A nanobody against a Rotaria kinase

The target is a kinase, or possibly one domain of it, from Rotaria sp. Silwood1. The binding site is mostly helical and mixes acidic, basic and hydrophobic side chains.

The target sequence is: MSKINPWSLQLCKKQAEKIYRQLIGDENVTVPQKYILLENVTARFRYPCILDLKMGIRQYADIDSDKKRQSKIQKCETSTSSTLGVRLCGMQVYQVDSGRYMFTDKYRGRILTIDGFRSALVQFFDNGRTKRLDVLPGIIERLESLYETISSLPKYRFYSGSLLIVYDGLPQSNLIDVRMIDFAHSIYAPMTDETSASNNHIGPDKGYLFGLERLIVVLKDILNEEKKSLATINIDN

The starting binder is a 115-residue nanobody: QVQLVESGGGLVQAGGSLRLSCAASGFTFEDHRMAWYRQAPGKEREWVAAIFFSGSSTKYADSVKGRFTISRDNAKNTVYLQMNSLKPEDTAVYYCYVLTVDDYWGQGTQVTVSA

Computed backbone of the complex, before any changes:
Amino acid sequence: MSKINPWSLQLCKKQAEKIYRQLIGDENVTVPQKYILLENVTARFRYPCILDLKMGIRQYADIDSDKKRQSKIQKCETSTSSTLGVRLCGMQVYQVDSGRYMFTDKYRGRILTIDGFRSALVQFFDNGRTKRLDVLPGIIERLESLYETISSLPKYRFYSGSLLIVYDGLPQSNLIDVRMIDFAHSIYAPMTDETSASNNHIGPDKGYLFGLERLIVVLKDILNEEKKSLATINIDN
Amino acid sequence: QVQLVESGGGLVQAGGSLRLSCAASGFTFEDHRMAWYRQAPGKEREWVAAIFFSGSSTKYADSVKGRFTISRDNAKNTVYLQMNSLKPEDTAVYYCYVLTVDDYWGQGTQVTVSA
Repeated sequence: MSKINPWSLQLCKKQAEKIYRQLIGDENVTVPQKYILLENVTARFRYPCILDLKMGIRQYADIDSDKKRQSKIQKCETSTSSTLGVRLCGMQVYQVDSGRYMFTDKYRGRILTIDGFRSALVQFFDNGRTKRLDVLPGIIERLESLYETISSLPKYRFYSGSLLIVYDGLPQSNLIDVRMIDFAHSIYAPMTDETSASNNHIGPDKGYLFGLERLIVVLKDILNEEKKSLATINIDN
Repeated sequence: QVQLVESGGGLVQAGGSLRLSCAASGFTFEDHRMAWYRQAPGKEREWVAAIFFSGSSTKYADSVKGRFTISRDNAKNTVYLQMNSLKPEDTAVYYCYVLTVDDYWGQGTQVTVSA
């Protein structure tokens, strides 16, 4: 019998299926593979708070059909993907007072402005009573380590890749995870490009790295602003 | 226009120290990770160290851990590489690097470590 909580499994399964259907219209990609990955990521969390981000400025692969390519270009041009290199695809946040999850779907995420994206990230850390600033430093450290890893992988591209940020909604838990998923469109350039016709395959994935850095900037800004707010209250007249 | 200008290279004996500087302009310096790379004759360019904004998070290649220290001064738009306990294998041209929407490299500064 699995160590996975059956209620957590059912929630992760429903959330992953919903997000998957909303993000990818390609019926060739199997839904069960994404459910199994999400089960493994969230199995050790009591109340998994999950942030699903789409990374990069370019999110179509060279092998995508013309129709699929145009759809992905439209999504990038009309969202924070074109400005920040990252957009919100969905999130769930455990609310300590109600014992229920707050959700944001990909359609709300896709239309966010830069300020809206920042506000959504603040909401991701807001459990209805406090902001979980305690998990932010660890998440940022994991993102910086991921940046260095991707920087060391020339000729790899992570088009349409998802980045999951997870923390435990149980207030006294400091458990976190940061994980890349959804590798269906990842490409190793030496296998697909014998010519120098595409500069996109020279060096590491610059679009992914750009989005990752913008995400880290936003998260550090959130941490700094919330610390200033606490310091102002403590100066209490 | 992004510009990166390295300085501080030179000739030093093994066991010695050098401090490299990189003056940056043309972008919001405090919002970007800065890095040092180096290239020895006949070898590919290799990553040496990186520093994220505010200076609190640094990463180093294994070959330089404990000997090199990267730092930054956001008020001066300058990143530094303090190189201690230098070895002949540290001989290389050292490059300052930033990735904004595109990547940018300085022209490099030569470091030569004699036996």

All structures and effects on binding described here come from computer prediction, and none has been measured. Residues are numbered sequentially along each chain, without an antibody numbering scheme.

In the starting model, the binder's CDR1 loop sets Arg33 against target Tyr147, with a salt bridge to Glu148 and a backbone hydrogen bond to Glu213. Binder Asp31 makes a backbone hydrogen bond to target Arg214. From CDR2, Phe52 rests on target Glu144 and Tyr147, while CDR3 meets target Lys206, Leu209 and Phe210. Each variant is made from, and compared with, the best design so far, called the incumbent.

The first replacement, D103V in CDR3, is predicted to be severely damaging. Binder Asp103 lies against target Lys206 and forms a salt bridge with it. Valine cannot pair with that charge, which may be why the model no longer places the binder reliably.

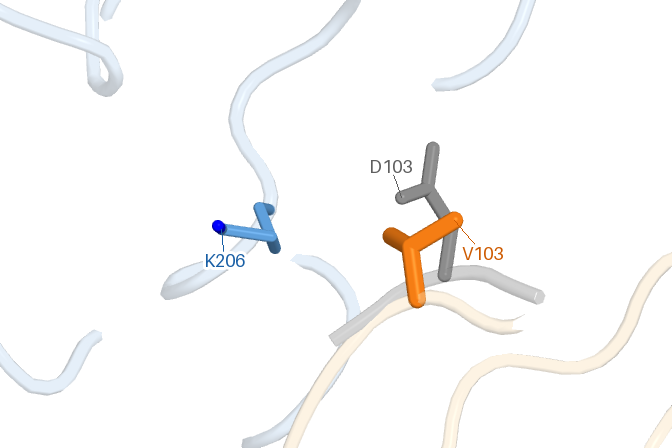
D103V beside target Lys206, with the old side chain in gray, the new one in orange and target residues in blue. Here and below, any dashes link polar atoms that lie close in one sampled model; the text goes by what most predictions agree on, which may be fewer bonds.

K59R, in CDR2, is superior by the score and gives a new incumbent. Both lysine and arginine lie against target Glu148, so the contacts do not explain the gain, although the broader guanidinium group may suit this acidic surface.

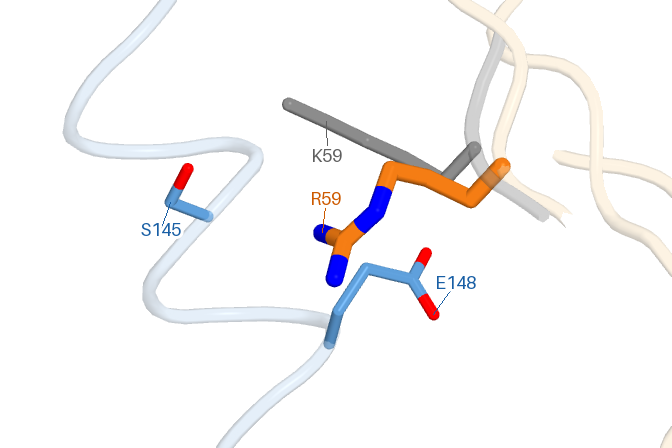
K59R with target Ser145 and Glu148.

With S54G, computed binding goes down sharply. Binder Ser54 only grazes target Lys220, yet the variant has no dependable docking position. So faint a contact hardly accounts for the loss, and added flexibility in CDR2 is one possible cause.

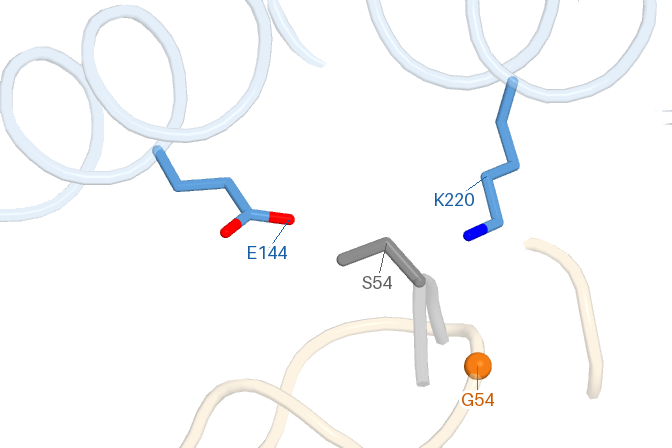
S54G laid onto the earlier design's pose, with target Glu144 and Lys220.

The variant F53I/S57A/D103V is far inferior by the score. In the incumbent, Phe53 covers target Glu213, Ile216 and Val217, Ser57 hydrogen-bonds to target Glu144, and Asp103 pairs with target Lys206. Ring, hydroxyl and charge go together, and the binder's placement becomes uncertain. D103V was damaging alone, so little can be concluded about the other replacements.

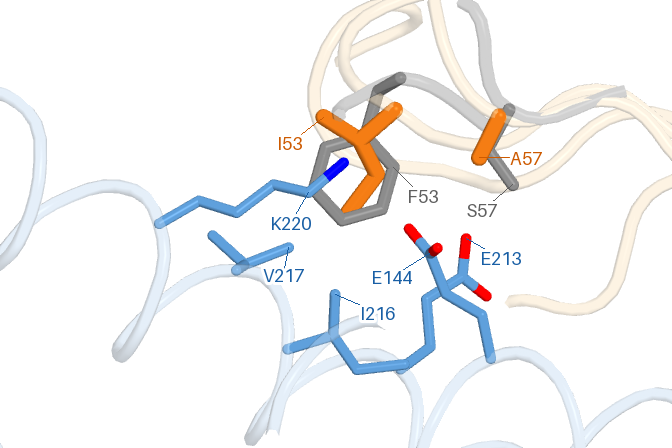
F53I and S57A with target Glu144, Glu213, Ile216, Val217 and Lys220.

D103K is predicted to be strongly damaging. It puts a positive side chain where aspartate paired with target Lys206, and no reliable complex emerges. Repulsion is plausible, but neutral valine also fared badly, so losing the salt bridge may be enough in this background.

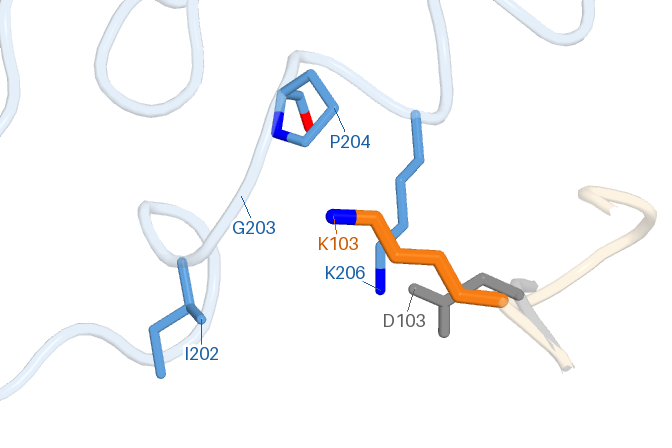
D103K laid onto the earlier design's pose, with target Ile202, Gly203, Pro204 and Lys206.

D103V, now made alone on the incumbent carrying Arg59, again sends computed binding far down. The pairing with target Lys206 is removed and the docking is uncertain, so the gain in CDR2 evidently does not compensate.

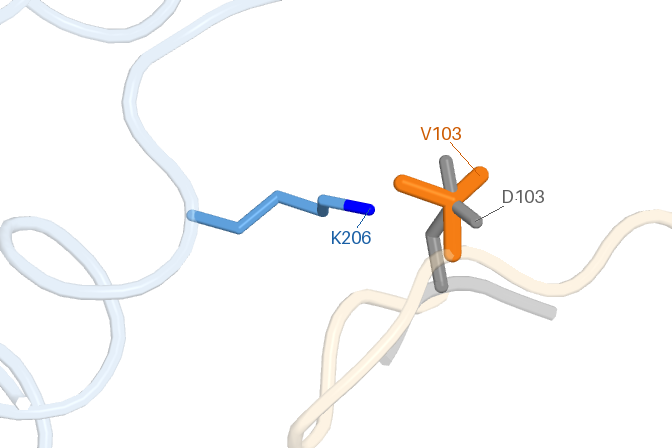
D103V in the Arg59 background, with target Lys206.

F53A/S57T is much inferior by the score. Alanine removes the binder ring that covered target Glu213, Ile216 and Val217, while threonine adds a methyl beside the hydroxyl that bonded to target Glu144. The model finds no convincing arrangement, and either lost packing or new crowding could be responsible.

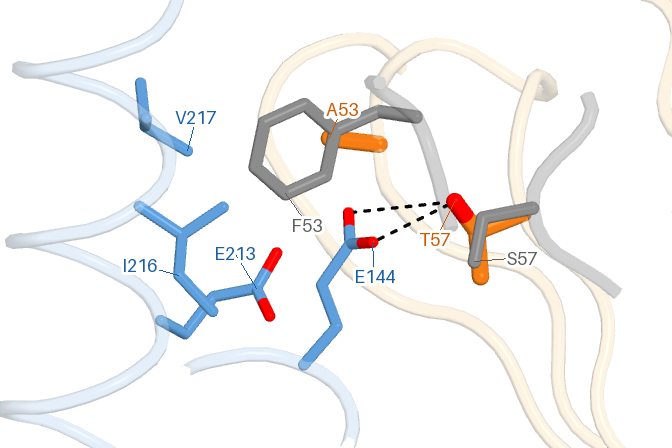
F53A/S57T with target Glu144, Glu213, Ile216 and Val217.

S54G/V101R is predicted to be highly advantageous, and both replacements are carried forward. Binder Val101 simply rested on target Phe210. Arg101 keeps that contact and also hydrogen-bonds to the backbone of target Ser82 and Thr83, as suits a long aliphatic stem tipped with hydrogen-bond donors. Binder Gly54 has no lasting contact, but the neighbouring Phe53 gains a backbone hydrogen bond to target Lys220. Since S54G alone was damaging on the same incumbent, the arginine makes the difference. Whether glycine helps once arginine is present remains untested.

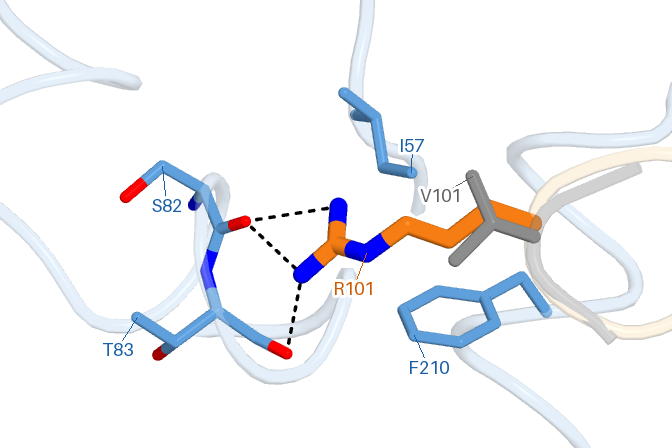
V101R with target Ile57, Ser82, Thr83 and Phe210.

With F53S/S56D/R59Y, computed binding goes up, and this variant becomes the incumbent. Binder Arg59, which by now formed a salt bridge with target Glu141, gives way to a tyrosine that hydrogen-bonds to Glu144 and lies against both Glu144 and Glu148. Binder Ser53 gives up the phenylalanine's packing but retains the backbone bond to target Lys220, and position 56 has no persistent contact before or after. Tyrosine's fit is a plausible source of the gain, though no variant separates the three replacements.

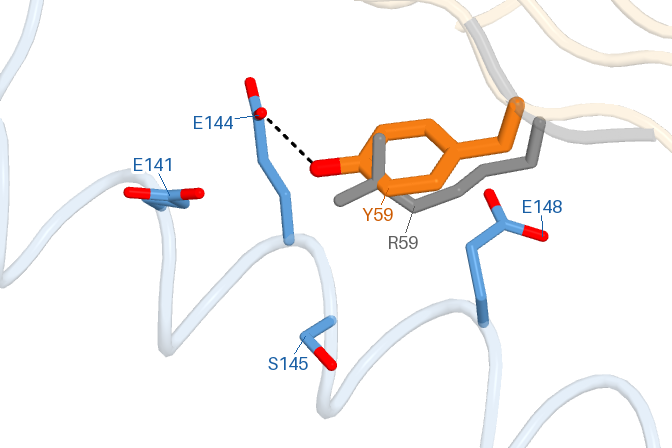
R59Y with target Glu141, Glu144, Ser145 and Glu148.

D31Q/L99Q/D103Q is predicted to be tolerated, with no clear gain, so the incumbent stays. Binder Gln31 preserves the backbone bond to target Arg214 and adds contact with Val217. Where binder Leu99 touched target Lys206 and Leu209, Gln99 stays against Lys206 and hydrogen-bonds to its backbone. Binder Gln103 loses the salt bridge and only brushes target Pro204 and Lys206. The new contacts may offset that loss, or the bridge may matter less than it did.

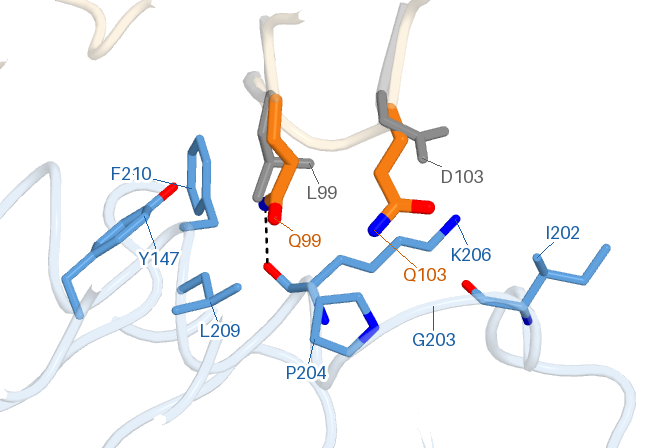
L99Q and D103Q with target residues including Pro204, Lys206, Leu209 and Phe210.

A50H/S53E/S57H is far inferior by the score. Binder Ala50 scarcely reached target Glu148, whereas the larger His50 lies against Tyr147. Binder Glu53 brings a negative charge near target Glu213, and His57 lacks the serine's bond to target Glu144. The binder shifts, and its Asp31 and Arg33 lose their original polar contacts. Arg33 pairs with target Glu144 instead but approaches the like-charged Lys220. Bulk, repulsion and the lost hydrogen bond could each contribute.

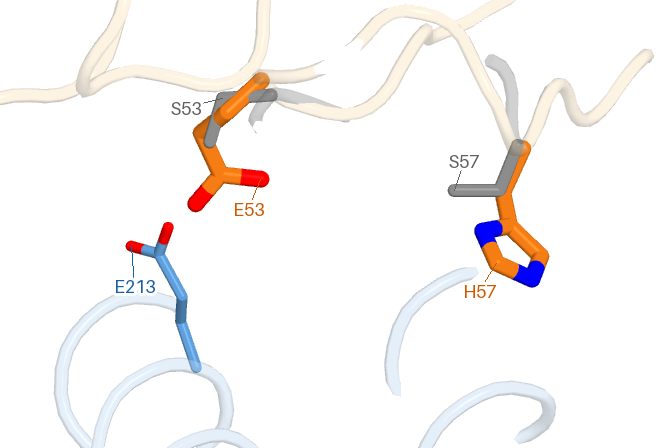
S53E and S57H with target Glu213, the old binder laid onto the new pose.

R33V makes computed binding fall steeply. Binder Arg33 engaged target Tyr147, Glu148 and Glu213 at once, while the short, uncharged valine merely touches Glu213. The binder moves, losing the bond from its Asp31 to target Arg214 and the packing of its Phe52 on target Glu144 and Glu148. A new salt bridge from framework Glu44 to target Lys155 does not make up for this, suggesting that Arg33 holds the interface in register.

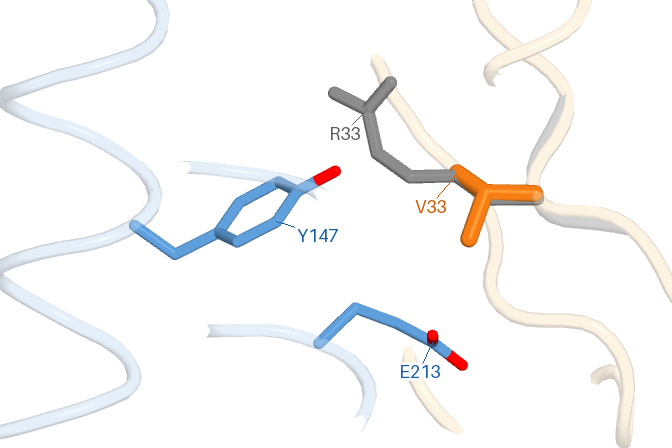
R33V with target Tyr147 and Glu213, the old binder laid onto the new pose.

D103A is about level with the incumbent by the score and is not kept. Alanine gives up the salt bridge and hardly reaches target Lys206, so the charge at binder position 103 appears dispensable in this background. The incumbent's Asp102 also pairs with Lys206, and its Arg101 may steady the loop. Valine and lysine were tried only in earlier backgrounds, however, so their shape or charge may have carried a separate cost.

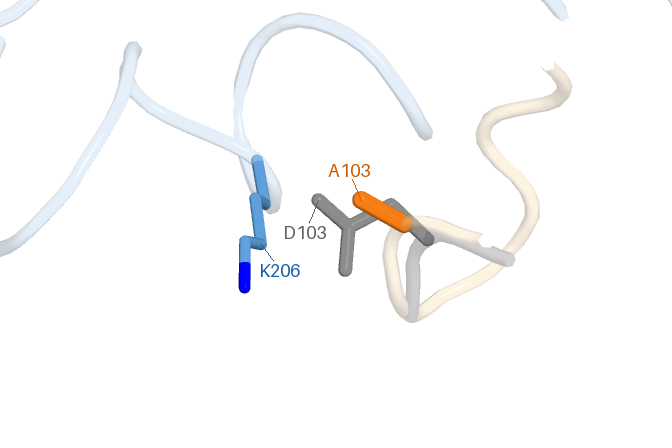
D103A with target Lys206.

G54D/R101V is predicted to be very damaging. Returning to valine removes the binder's hydrogen bonds to target Ser82 and Thr83, and aspartate replaces a glycine that lightly touched target Lys220. The binder docks differently, with neither new residue in steady contact. This agrees with an anchoring role for Arg101, although Asp54 may share the blame.

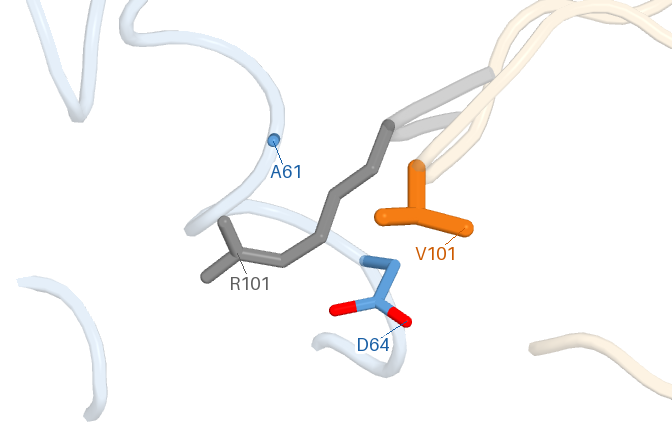
R101V with target Ala61 and Asp64, the old binder laid onto the new pose.

F52R is inferior by the score. Binder Phe52 lay across target Glu144, Tyr147 and Glu148, and arginine instead forms salt bridges with Glu144, Glu148 and Glu213. The pose shifts, adding hydrogen bonds to target Ser151 but breaking the backbone bonds from binder Asp31 and Ser53 to target Arg214 and Lys220. Complementary charge apparently does not repay the loss of the ring's fit and the original alignment.

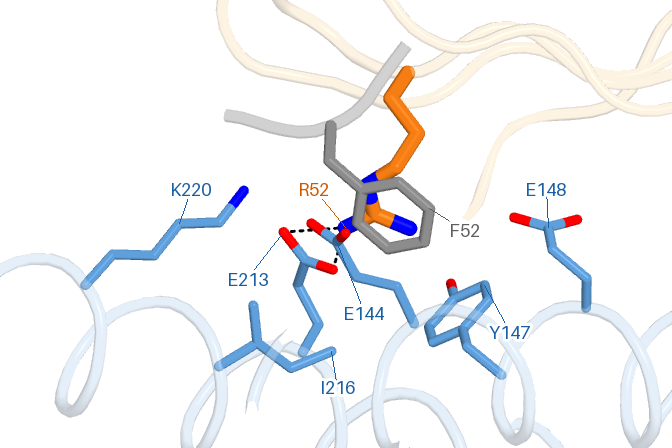
F52R with target Glu144, Tyr147, Glu148, Glu213, Ile216 and Lys220.

The best design overall carries F53S/S54G/S56D/K59Y/V101R relative to the start. It is far superior to the starting binder by the score, and its interface is predicted with confidence.

Its sequence is: QVQLVESGGGLVQAGGSLRLSCAASGFTFEDHRMAWYRQAPGKEREWVAAIFSGGDSTYYADSVKGRFTISRDNAKNTVYLQMNSLKPEDTAVYYCYVLTRDDYWGQGTQVTVSA

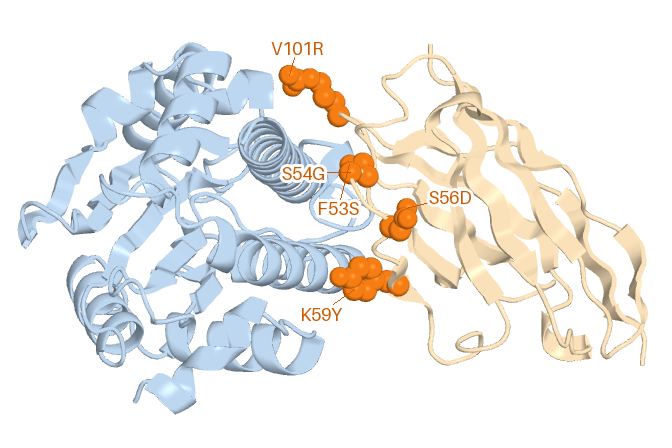
The final complex, with the target in pale blue, the binder in pale orange and side chains that differ from the start as orange spheres.

The predictions favor a binder with arginine at position 33, spanning target Tyr147, Glu148 and Glu213, and at position 101, lying on target Phe210 and reaching the backbone of Ser82 and Thr83. Against target Glu144 and Glu148, they favor an aromatic ring at binder position 52, with the hydroxyls of Ser57 and Tyr59 supported only by combined variants. Binder positions 31 and 53 supply backbone hydrogen bonds and accept more than one side chain. An acidic CDR3 residue near target Lys206 appears useful, although Asp103 can yield to alanine in the improved interface.

The predictions disfavor valine in place of Arg33, arginine in place of Phe52, Gly54 without Arg101 and, at least in the early designs, valine or lysine at position 103. Histidines at 50 and 57 combined with glutamate at 53 also fare poorly. On this target, new salt bridges do not improve computed binding when they come with a shifted pose and the loss of established contacts.